The site on this target, a gamma-glutamylcyclotransferase AIG2-like domain-containing protein from Cytophagales, posed a mixed chemical problem. Its helices and loops presented aromatic and aliphatic side chains next to acidic ones, so a binder had to cover nonpolar surface while accommodating carboxylates that are costly to strip of water. All structures and binding outcomes described here were predicted by computer, and none was measured.

Target sequence: MEYLFVYGTLLSTFPENPFRLFLEKNTQFVGEAFTYGKLFLVDYYPGLIPNNHHENHKVFGEIVNFNGSLDILAYLDEYEDFNSNDISNSLYIRELKECFLLENNKSFNCHTYIYNKNVDNLKFLTNGRFILR

Starting binder, a nanobody (VHH): QVQLVESGGGLVQPGGSLRLSCAASGFTFSLYPMSWVRQAPGEGFEWVSSIGSDGLRFDGDSAKGRFTTSRDDAKNTLYLQMSNLQPEDTGVYYCATPQGPLTRGGEPSWGQGTQVTVSS

A model of the two together, with the target as the first chain:
């Protein structure tokens, strides 16, 4: 059983995104969740950056699960522009992060897409939530 | 700029077949996954199938056993071969890519769609 944390354009709040529709049919919803990190607005999509030590910022999103098929991850890696053979040029990097359900604080190690570009000039979303108008 | 142009729709009788095409330009087609979705009038979008850059397919319930998605990276073209079409398959079929229009928004790019009508 593999877990995925989504916090951007794959959230259930984007029901007309064809790639969200793919996710709905190929995974099962586990719950609303958070992970520790900072969220930035990158053009019209978000980027999660790890906290510095002593920081306790949270990023909010959703956990889904799927049977441990690498095929789903390979497909999503392409959606997120993650190339494991060219990490330095990847837009996002997929890593396992501990994520926590809002309803009961249970934790899961979730595949999470970490933004891999500079954020110095981007808007910090201090509430840790991505909303696309 | 990203452009997707669907074609190959039409009117067919139940049990018939159609082959849809999606001509892609303005991005490196071979690097990205592609999806087919459809929409009946007054309905939400339904995911039909997806195909990764490596050719691996994911089929929705409506596609399993009847539709085959393929891609030709040399021609920047996505295909949907449909067989045994039924009236519930009627709708506008769209292809989509995660690459957006001029603004790299969180929204995928869509084509204009091609109409498939299954009626006796």
């Amino acid at each position: 059983m593999e877990y995925l944390f989504v916090y951007g354009t794959l959230l259930s709040t984007f029901p007309e995104n064809p790639f969200r529709l793919f996710l709905e049919k190929n995974t099962q919803f586990v719950g609303e969740a958070f992970t520790y990190g900072k969220l930035f607005l990158v053009d019209y999509y978000p980027g999660l950056i790890p906290n510095n030590h002593h920081e306790n910022h949270k990023v909010f999103g959703e956990i889904v699960n799927f049977n441990g098929s690498l095929d789903i991850l390979a497909y999503l890696d392409e959606y997120e522009d993650f190339n494991s053979n060219d990490i330095s040029n990847s837009l996002y990097i997929r890593e396992l992060k501990e994520c926590f359900l809002l309803e009961n604080n249970k934790s899961f190690n979730c595949h999470t897409y970490i933004y891999n570009k500079n954020v110095d000039n981007l808007k910090f979303l201090t509430n840790g939530r991505f909303i696309l108008r | 700029q990203v452009q997707l142009v669907e074609s190959g729709g039409g009117l067919v009788q139940p049990g018939g077949s159609l082959r849809l095409s999606c001509a892609a330009s303005g991005f490196t087609f071979s690097l990205y996954p592609m999806s087919w979705v459809r929409q009946a009038p007054g309905e939400g979008f339904e995911w039909v199938s997806s195909i990764g850059s490596d050719g691996l397919r994911f089929d929705g319930d409506s596609a399993k056993g009847r539709f085959t998605t393929s891609r030709d990276d040399a021609k920047n073209t996505l295909y949907l071969q449909m067989s045994n079409l039924q009236p519930e398959d009627t709708g506008v079929y769209y292809c989509a890519t995660p690459q957006g229009p001029l603004t790299r928004g969180g929204e995928p790019s869509w084509g204009q769609g091609t109409q498939v009508t299954v009626s006796s």

Both chains were numbered sequentially, without an antibody numbering scheme. In the starting model, the binder's CDR1 and CDR2 lay against the target helix bearing Y75 and E78, while its framework and CDR3 covered the region around target P18 and F19. This design served as the current lead at the outset, and each variant was built on, and compared with, the lead of the time.

The first variant carried F58Y in CDR2, where the phenylalanine had packed against target F22, D71, I72 and Y75. For this binder, the mutation was predicted to hinder binding severely. No reliable arrangement of the complex emerged. Tyrosine adds only a hydroxyl, which suggested that this largely nonpolar niche lacked either room or a hydrogen-bonding partner for it.

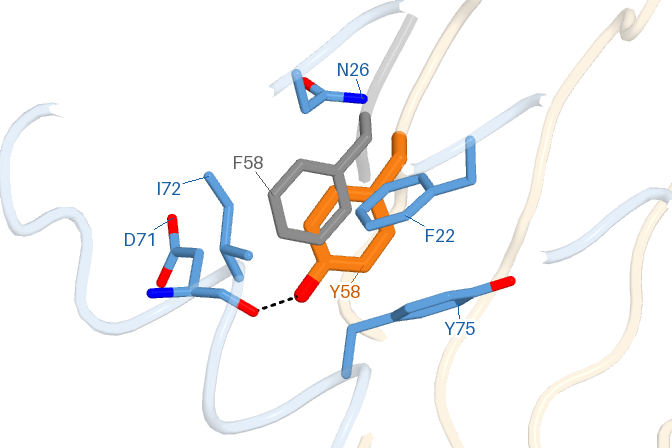
F58Y beside target F22, D71, I72 and Y75, with the old side chain in gray, the new one in orange and target residues in blue. Here and below, any dashes link polar atoms that lie close in one sampled model; the text counts only contacts that most of the models share.

G106F replaced a CDR3 glycine that had only grazed target T9 and N17. Following this mutation, the target was expected to be bound about as well as by the current lead, which was retained. The new ring made no persistent contact, although binder Y32 gained packing and a hydrogen bond with target D81. A hydrophobic group that finds no surface to cover presumably has little to contribute.

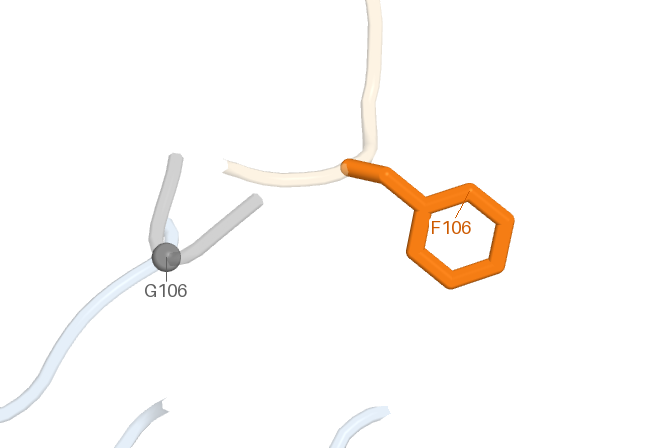
G106F, with the previous binder superposed on the new pose and no target residue near enough to be drawn.

F58V altered the CDR2 ring that lay among target F22, D71, I72 and Y75. Relative to the current lead, predicted binding deteriorated sharply, and the binder could not be placed with confidence. Valine is nonpolar but short and branched, and probably could not span the space between the two target helices. Taken with F58Y, this pointed to a requirement for shape as well as hydrophobicity.

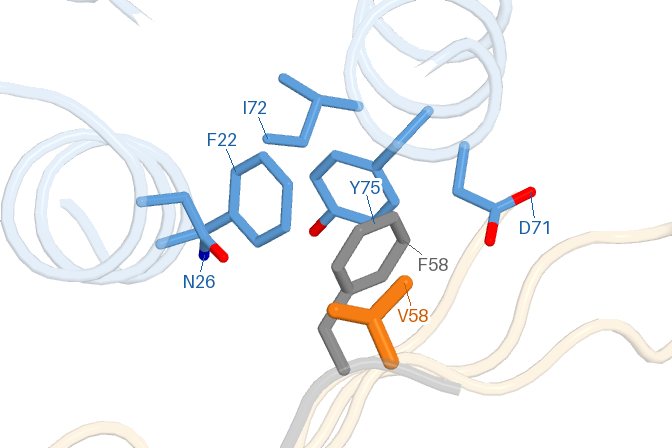
F58V beside target F22, D71, I72 and Y75.

L56Q/P108V changed a CDR2 leucine that had rested on target D71 and a CDR3 proline that had rested on target N17 and P18. With these mutations, the complex was predicted to form far less readily, and its geometry was uncertain. Losing the proline's compact ring and backbone restraint was one plausible cause, but the effects of the two mutations could not be separated.

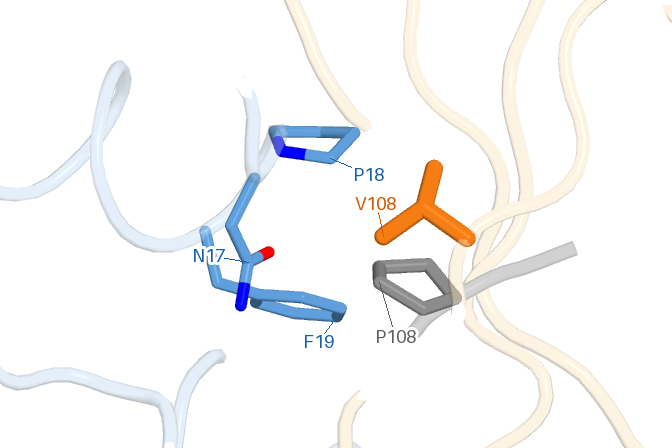
P108V beside target N17, P18 and F19.

G52R/S53G altered adjacent CDR2 residues. The glycine had lightly brushed target Y75 and E78, while the serine had formed backbone and side-chain hydrogen bonds with E78. The sequence containing this pair was predicted to bind much more loosely and gave no dependable pose. Removal of the serine hydroxyl, a poor fit of the long, charged arginine, or both could have been responsible.

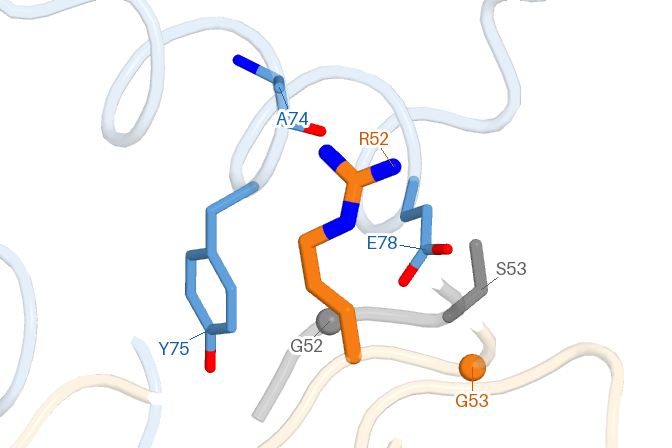
G52R/S53G beside target A74, Y75 and E78.

P108I, made on its own, replaced the CDR3 proline lying against target N17 and P18. For this binder, the computed effect on binding was strongly adverse, with no trustworthy placement on the target. Both branched replacements at this position had now appeared in much poorer variants, consistent with the proline setting the loop's shape or fitting a space too tight for them.

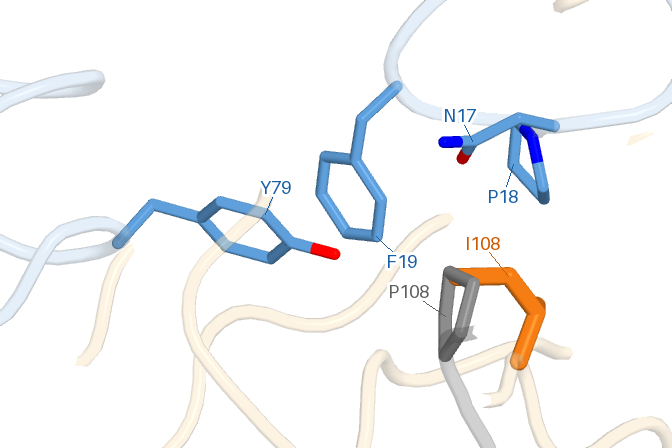
P108I beside target N17, P18, F19 and Y79.

D54Y removed a CDR2 carboxylate that had sat near the like charge of target E78. Following this mutation, the target was predicted to be bound less well than by the current lead, and the pose was unresolved. Relief of repulsion should in principle have helped, so the contacts did not explain the result. The aspartate may have supported the CDR2 turn, or the ring may have been too bulky.

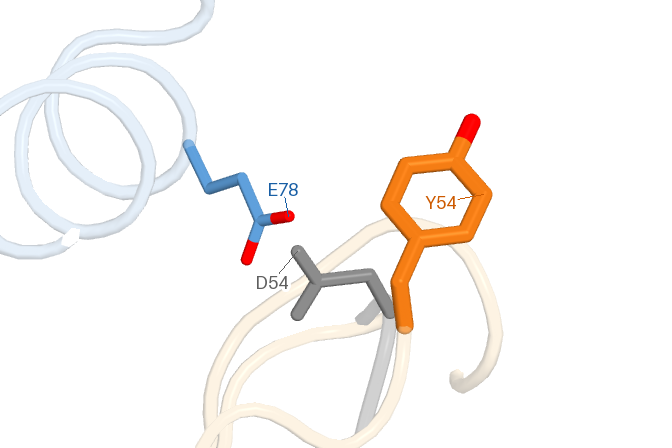
D54Y near target E78, with the variant superposed on the earlier design's pose.

L102R changed a CDR3 leucine that had made no consistent contact with the target. Relative to the current lead, predicted binding improved, and this variant became the new lead. The arginine packed against target Y44. Its long chain and flat guanidinium group suit the face of an aromatic ring, and it may have reached a surface that leucine could not while remaining partly solvated.

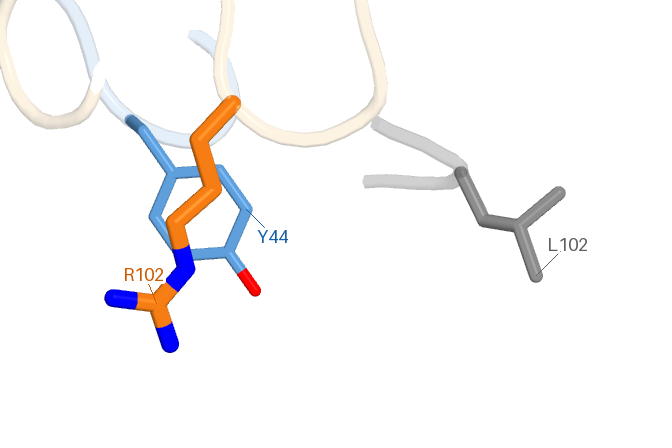
L102R beside target Y44, with the previous binder superposed on the new pose.

S53H, built on the L102R lead, replaced the CDR2 serine hydrogen-bonded to target E78. The resulting complex was predicted to form less readily. Histidine preserved the backbone and side-chain hydrogen bonds and added packing on E78, so no missing contact accounted for the decline. The larger group may have compromised the geometry or hydration of the carboxylate.

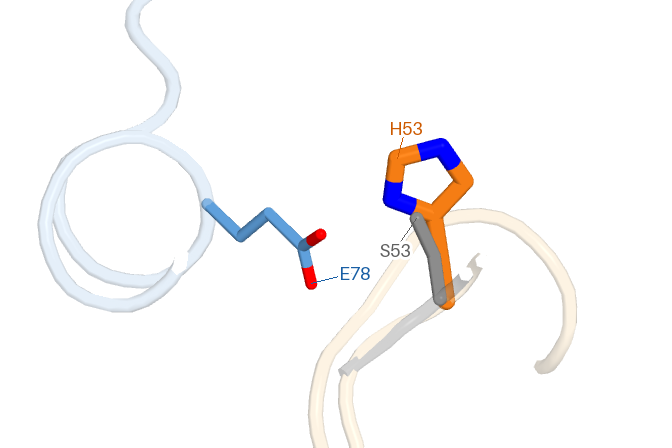
S53H beside target E78.

S53T/L56M changed the same serine at target E78 together with the CDR2 leucine on target D71. The sequence containing these mutations was modelled as binding more loosely. Threonine kept the hydrogen bonds and packed on E78, and methionine still lay on D71, but binder P33 lost contact with target F19. Extra bulk at position 53 was again a possible cause, although the methionine could also have contributed.

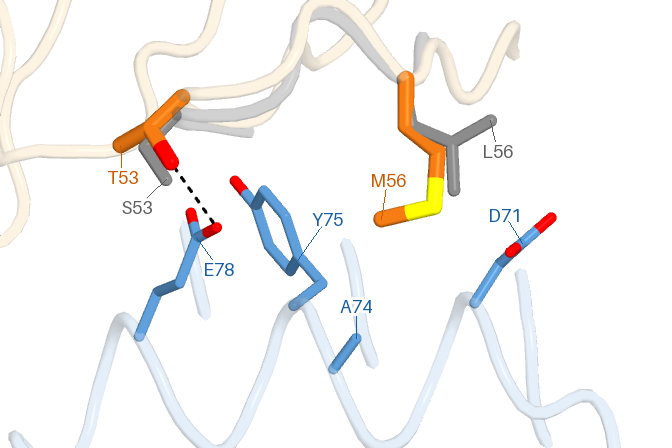
S53T/L56M beside target D71, A74, Y75 and E78.

S35K replaced a CDR1 serine that had hydrogen-bonded to target Y75. For this binder, the mutation was predicted to impair binding greatly, and no credible pose was obtained. The position faced the nonpolar center of the site, where a long, charged side chain would probably be both crowded and poorly solvated.

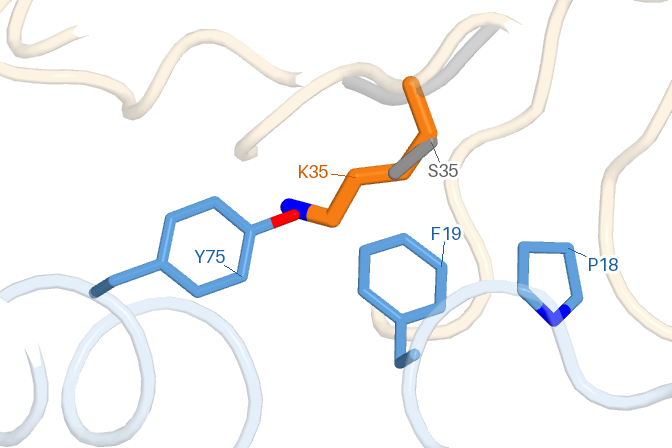
S35K near target P18, F19 and Y75, with the variant superposed on the earlier design's pose.

P33T/F58N altered a CDR1 proline that had packed on target F19, Y75, E78 and Y79, and the CDR2 phenylalanine on target F22, D71, I72 and Y75. Following these mutations, the target was expected to be bound far less well, and the binder's position was indeterminate. Both put polar groups against aromatic surface. The earlier results at position 58 made the asparagine a likely contributor, though it was not tested alone.

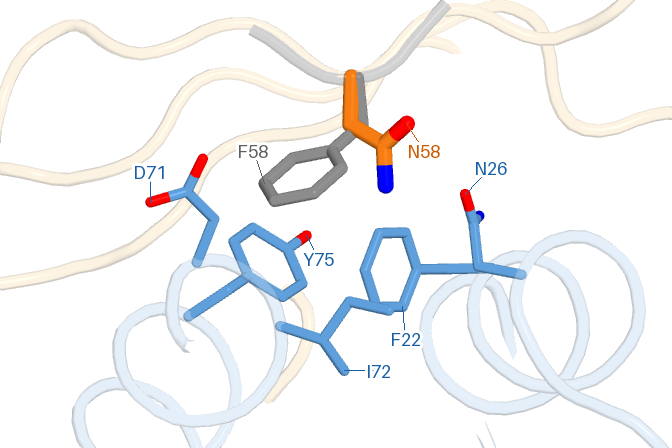
F58N near target F22, D71, I72 and Y75, with the variant superposed on the earlier design's pose.

P98F/G105L enlarged two CDR3 residues. The proline had packed on target F19 and Y79, and the glycine backbone had hydrogen-bonded to target N17 and Y79. Relative to the current lead, computed binding fell steeply, leaving no well-defined complex. Proline restricts the backbone and glycine permits unusual angles, so either replacement might have distorted the loop as well as crowding the interface.

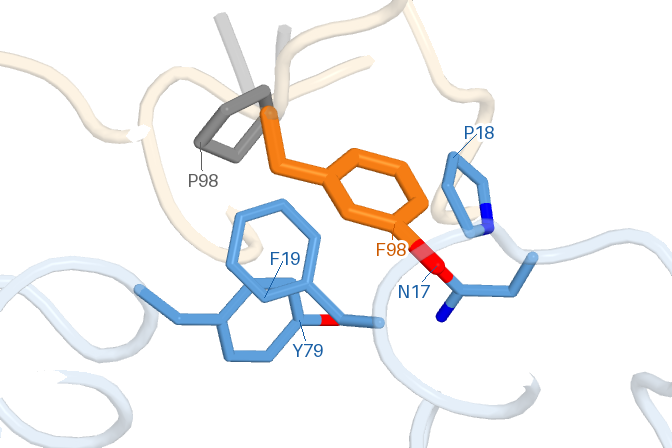
P98F beside target N17, P18, F19 and Y79.

S35D returned to the CDR1 serine bonded to target Y75. With this mutation, the complex was predicted to form less readily. Aspartate kept the hydrogen bond and packed on target P18 and F19, while binder S50 gained contact with target F22. The cost of burying a charge probably outweighed these additions, an interpretation that also fitted the larger decline with lysine.

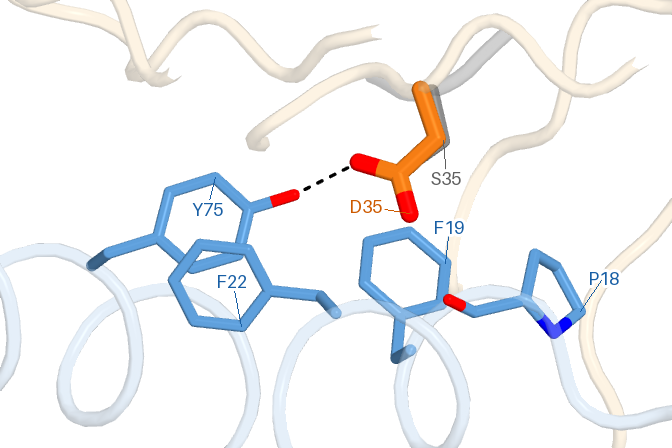
S35D beside target P18, F19, F22 and Y75.

P33M/L56R replaced the CDR1 proline on target F19, Y75, E78 and Y79 and the CDR2 leucine on target D71. The sequence containing this pair was predicted to bind more tightly and became the current lead, retaining L102R. Methionine packed on F19, Y75 and E78 and made a backbone hydrogen bond to E78, whereas arginine only skimmed target L70, D71 and A74. Binder S35 lost its bond to Y75, and binder F58 its contact with I72. A flexible nonpolar chain against the rings and a positive charge near D71 were both plausible benefits, but neither was isolated.

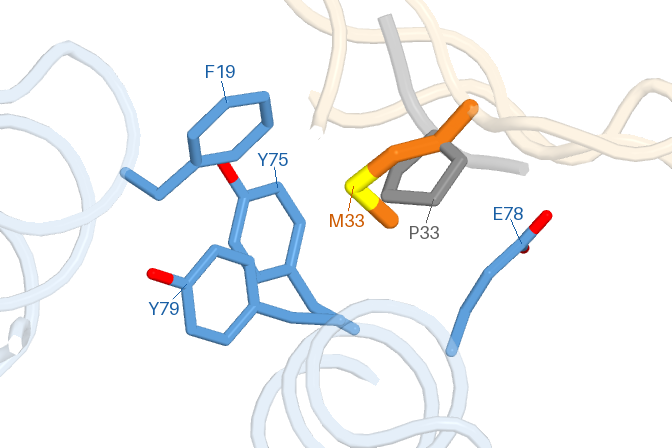
P33M beside target F19, Y75, E78 and Y79.

G100L, made on this new lead, changed a CDR3 glycine with no lasting target contact. For this binder, the mutation was computed to weaken binding greatly. The leucine also failed to engage the target, and the pose shifted. Binder R102 gained contact with target Y45 and L91, and binder V37 moved from target P18 to L21, while binder M33 and S50 lost packing on target E78 and Y75, respectively. The glycine may have been needed for the loop conformation that kept the interface in register.

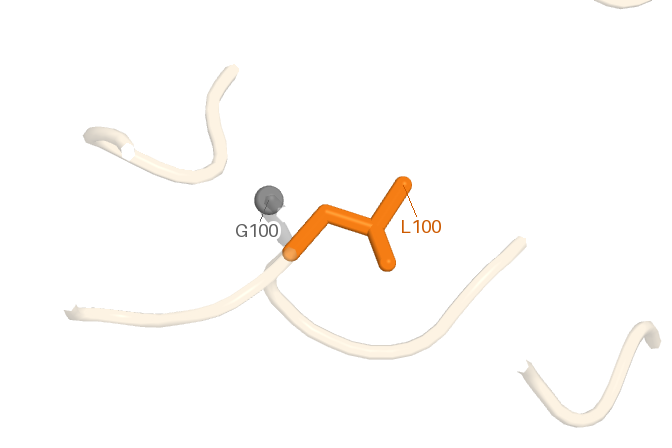
G100L, with the previous binder superposed on the new pose and no target residue near enough to be drawn.

G52L replaced the CDR2 glycine that had made only marginal contact with target E78. Following this mutation, the target was predicted to be bound far better than by the current lead, and the mutation was kept. Leucine packed on target A74, Y75 and E78, apparently filling a vacant space along the helix, and binder D54 no longer lay close to E78. The position could thus accept a larger residue, which suggested that the poor G52R/S53G result reflected arginine's charge or length, or the loss of the serine.

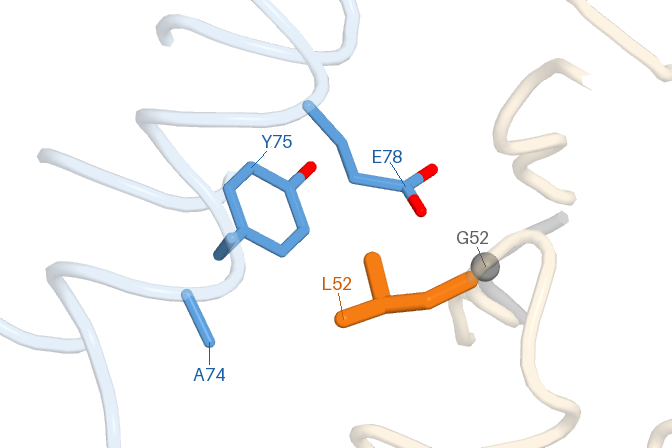
G52L beside target A74, Y75 and E78.

The best design overall therefore carried P33M/G52L/L56R/L102R: QVQLVESGGGLVQPGGSLRLSCAASGFTFSLYMMSWVRQAPGEGFEWVSSILSDGRRFDGDSAKGRFTTSRDDAKNTLYLQMSNLQPEDTGVYYCATPQGPRTRGGEPSWGQGTQVTVSS

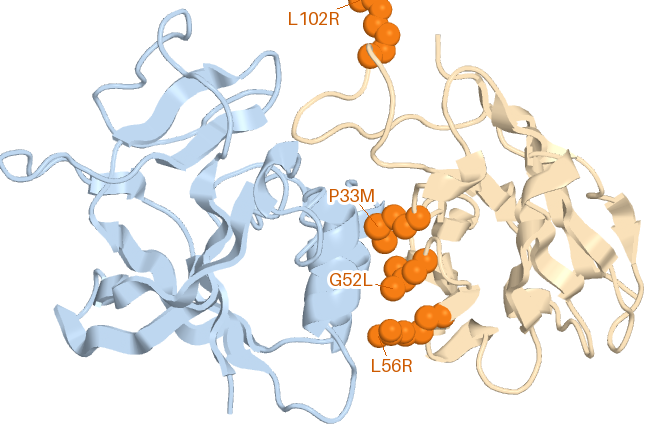
The whole final complex, with the target in pale blue, the binder in pale orange and the side chains differing from the start as orange spheres.

Its predicted binding was far better than that of the starting design, and its interface was modelled with confidence. In this complex, binder R56 formed a salt bridge with target D71, and binder G105 made a backbone hydrogen bond with target Y44. Binder R102 was no longer among the steady contacts, leaving its final role uncertain.

Overall, the predictions favored a closely fitted nonpolar center with charged groups at its edge. Target F19, F22 and Y75 were best served by phenylalanine at binder position 58, leucine at 52 and methionine at 33, the last introduced together with the arginine at 56 that came to pair with target D71. Small serines were preferred at binder position 53, for hydrogen bonding to target E78, and at 35, beside target F19. Binder P98, P108 and the untested framework residues V37, F45, W47 and W110 covered the region from target E16 to K25, and arginine was favored over leucine at binder position 102. The predictions argued against charge at binder position 35, extra bulk at 53, tyrosine at 54, replacement of F58, and large or branched residues in place of the binder's G100, P108 or the P98 and G105 pair. Added hydrophobic bulk was favored only where it met target surface and appeared to leave the loop's shape intact.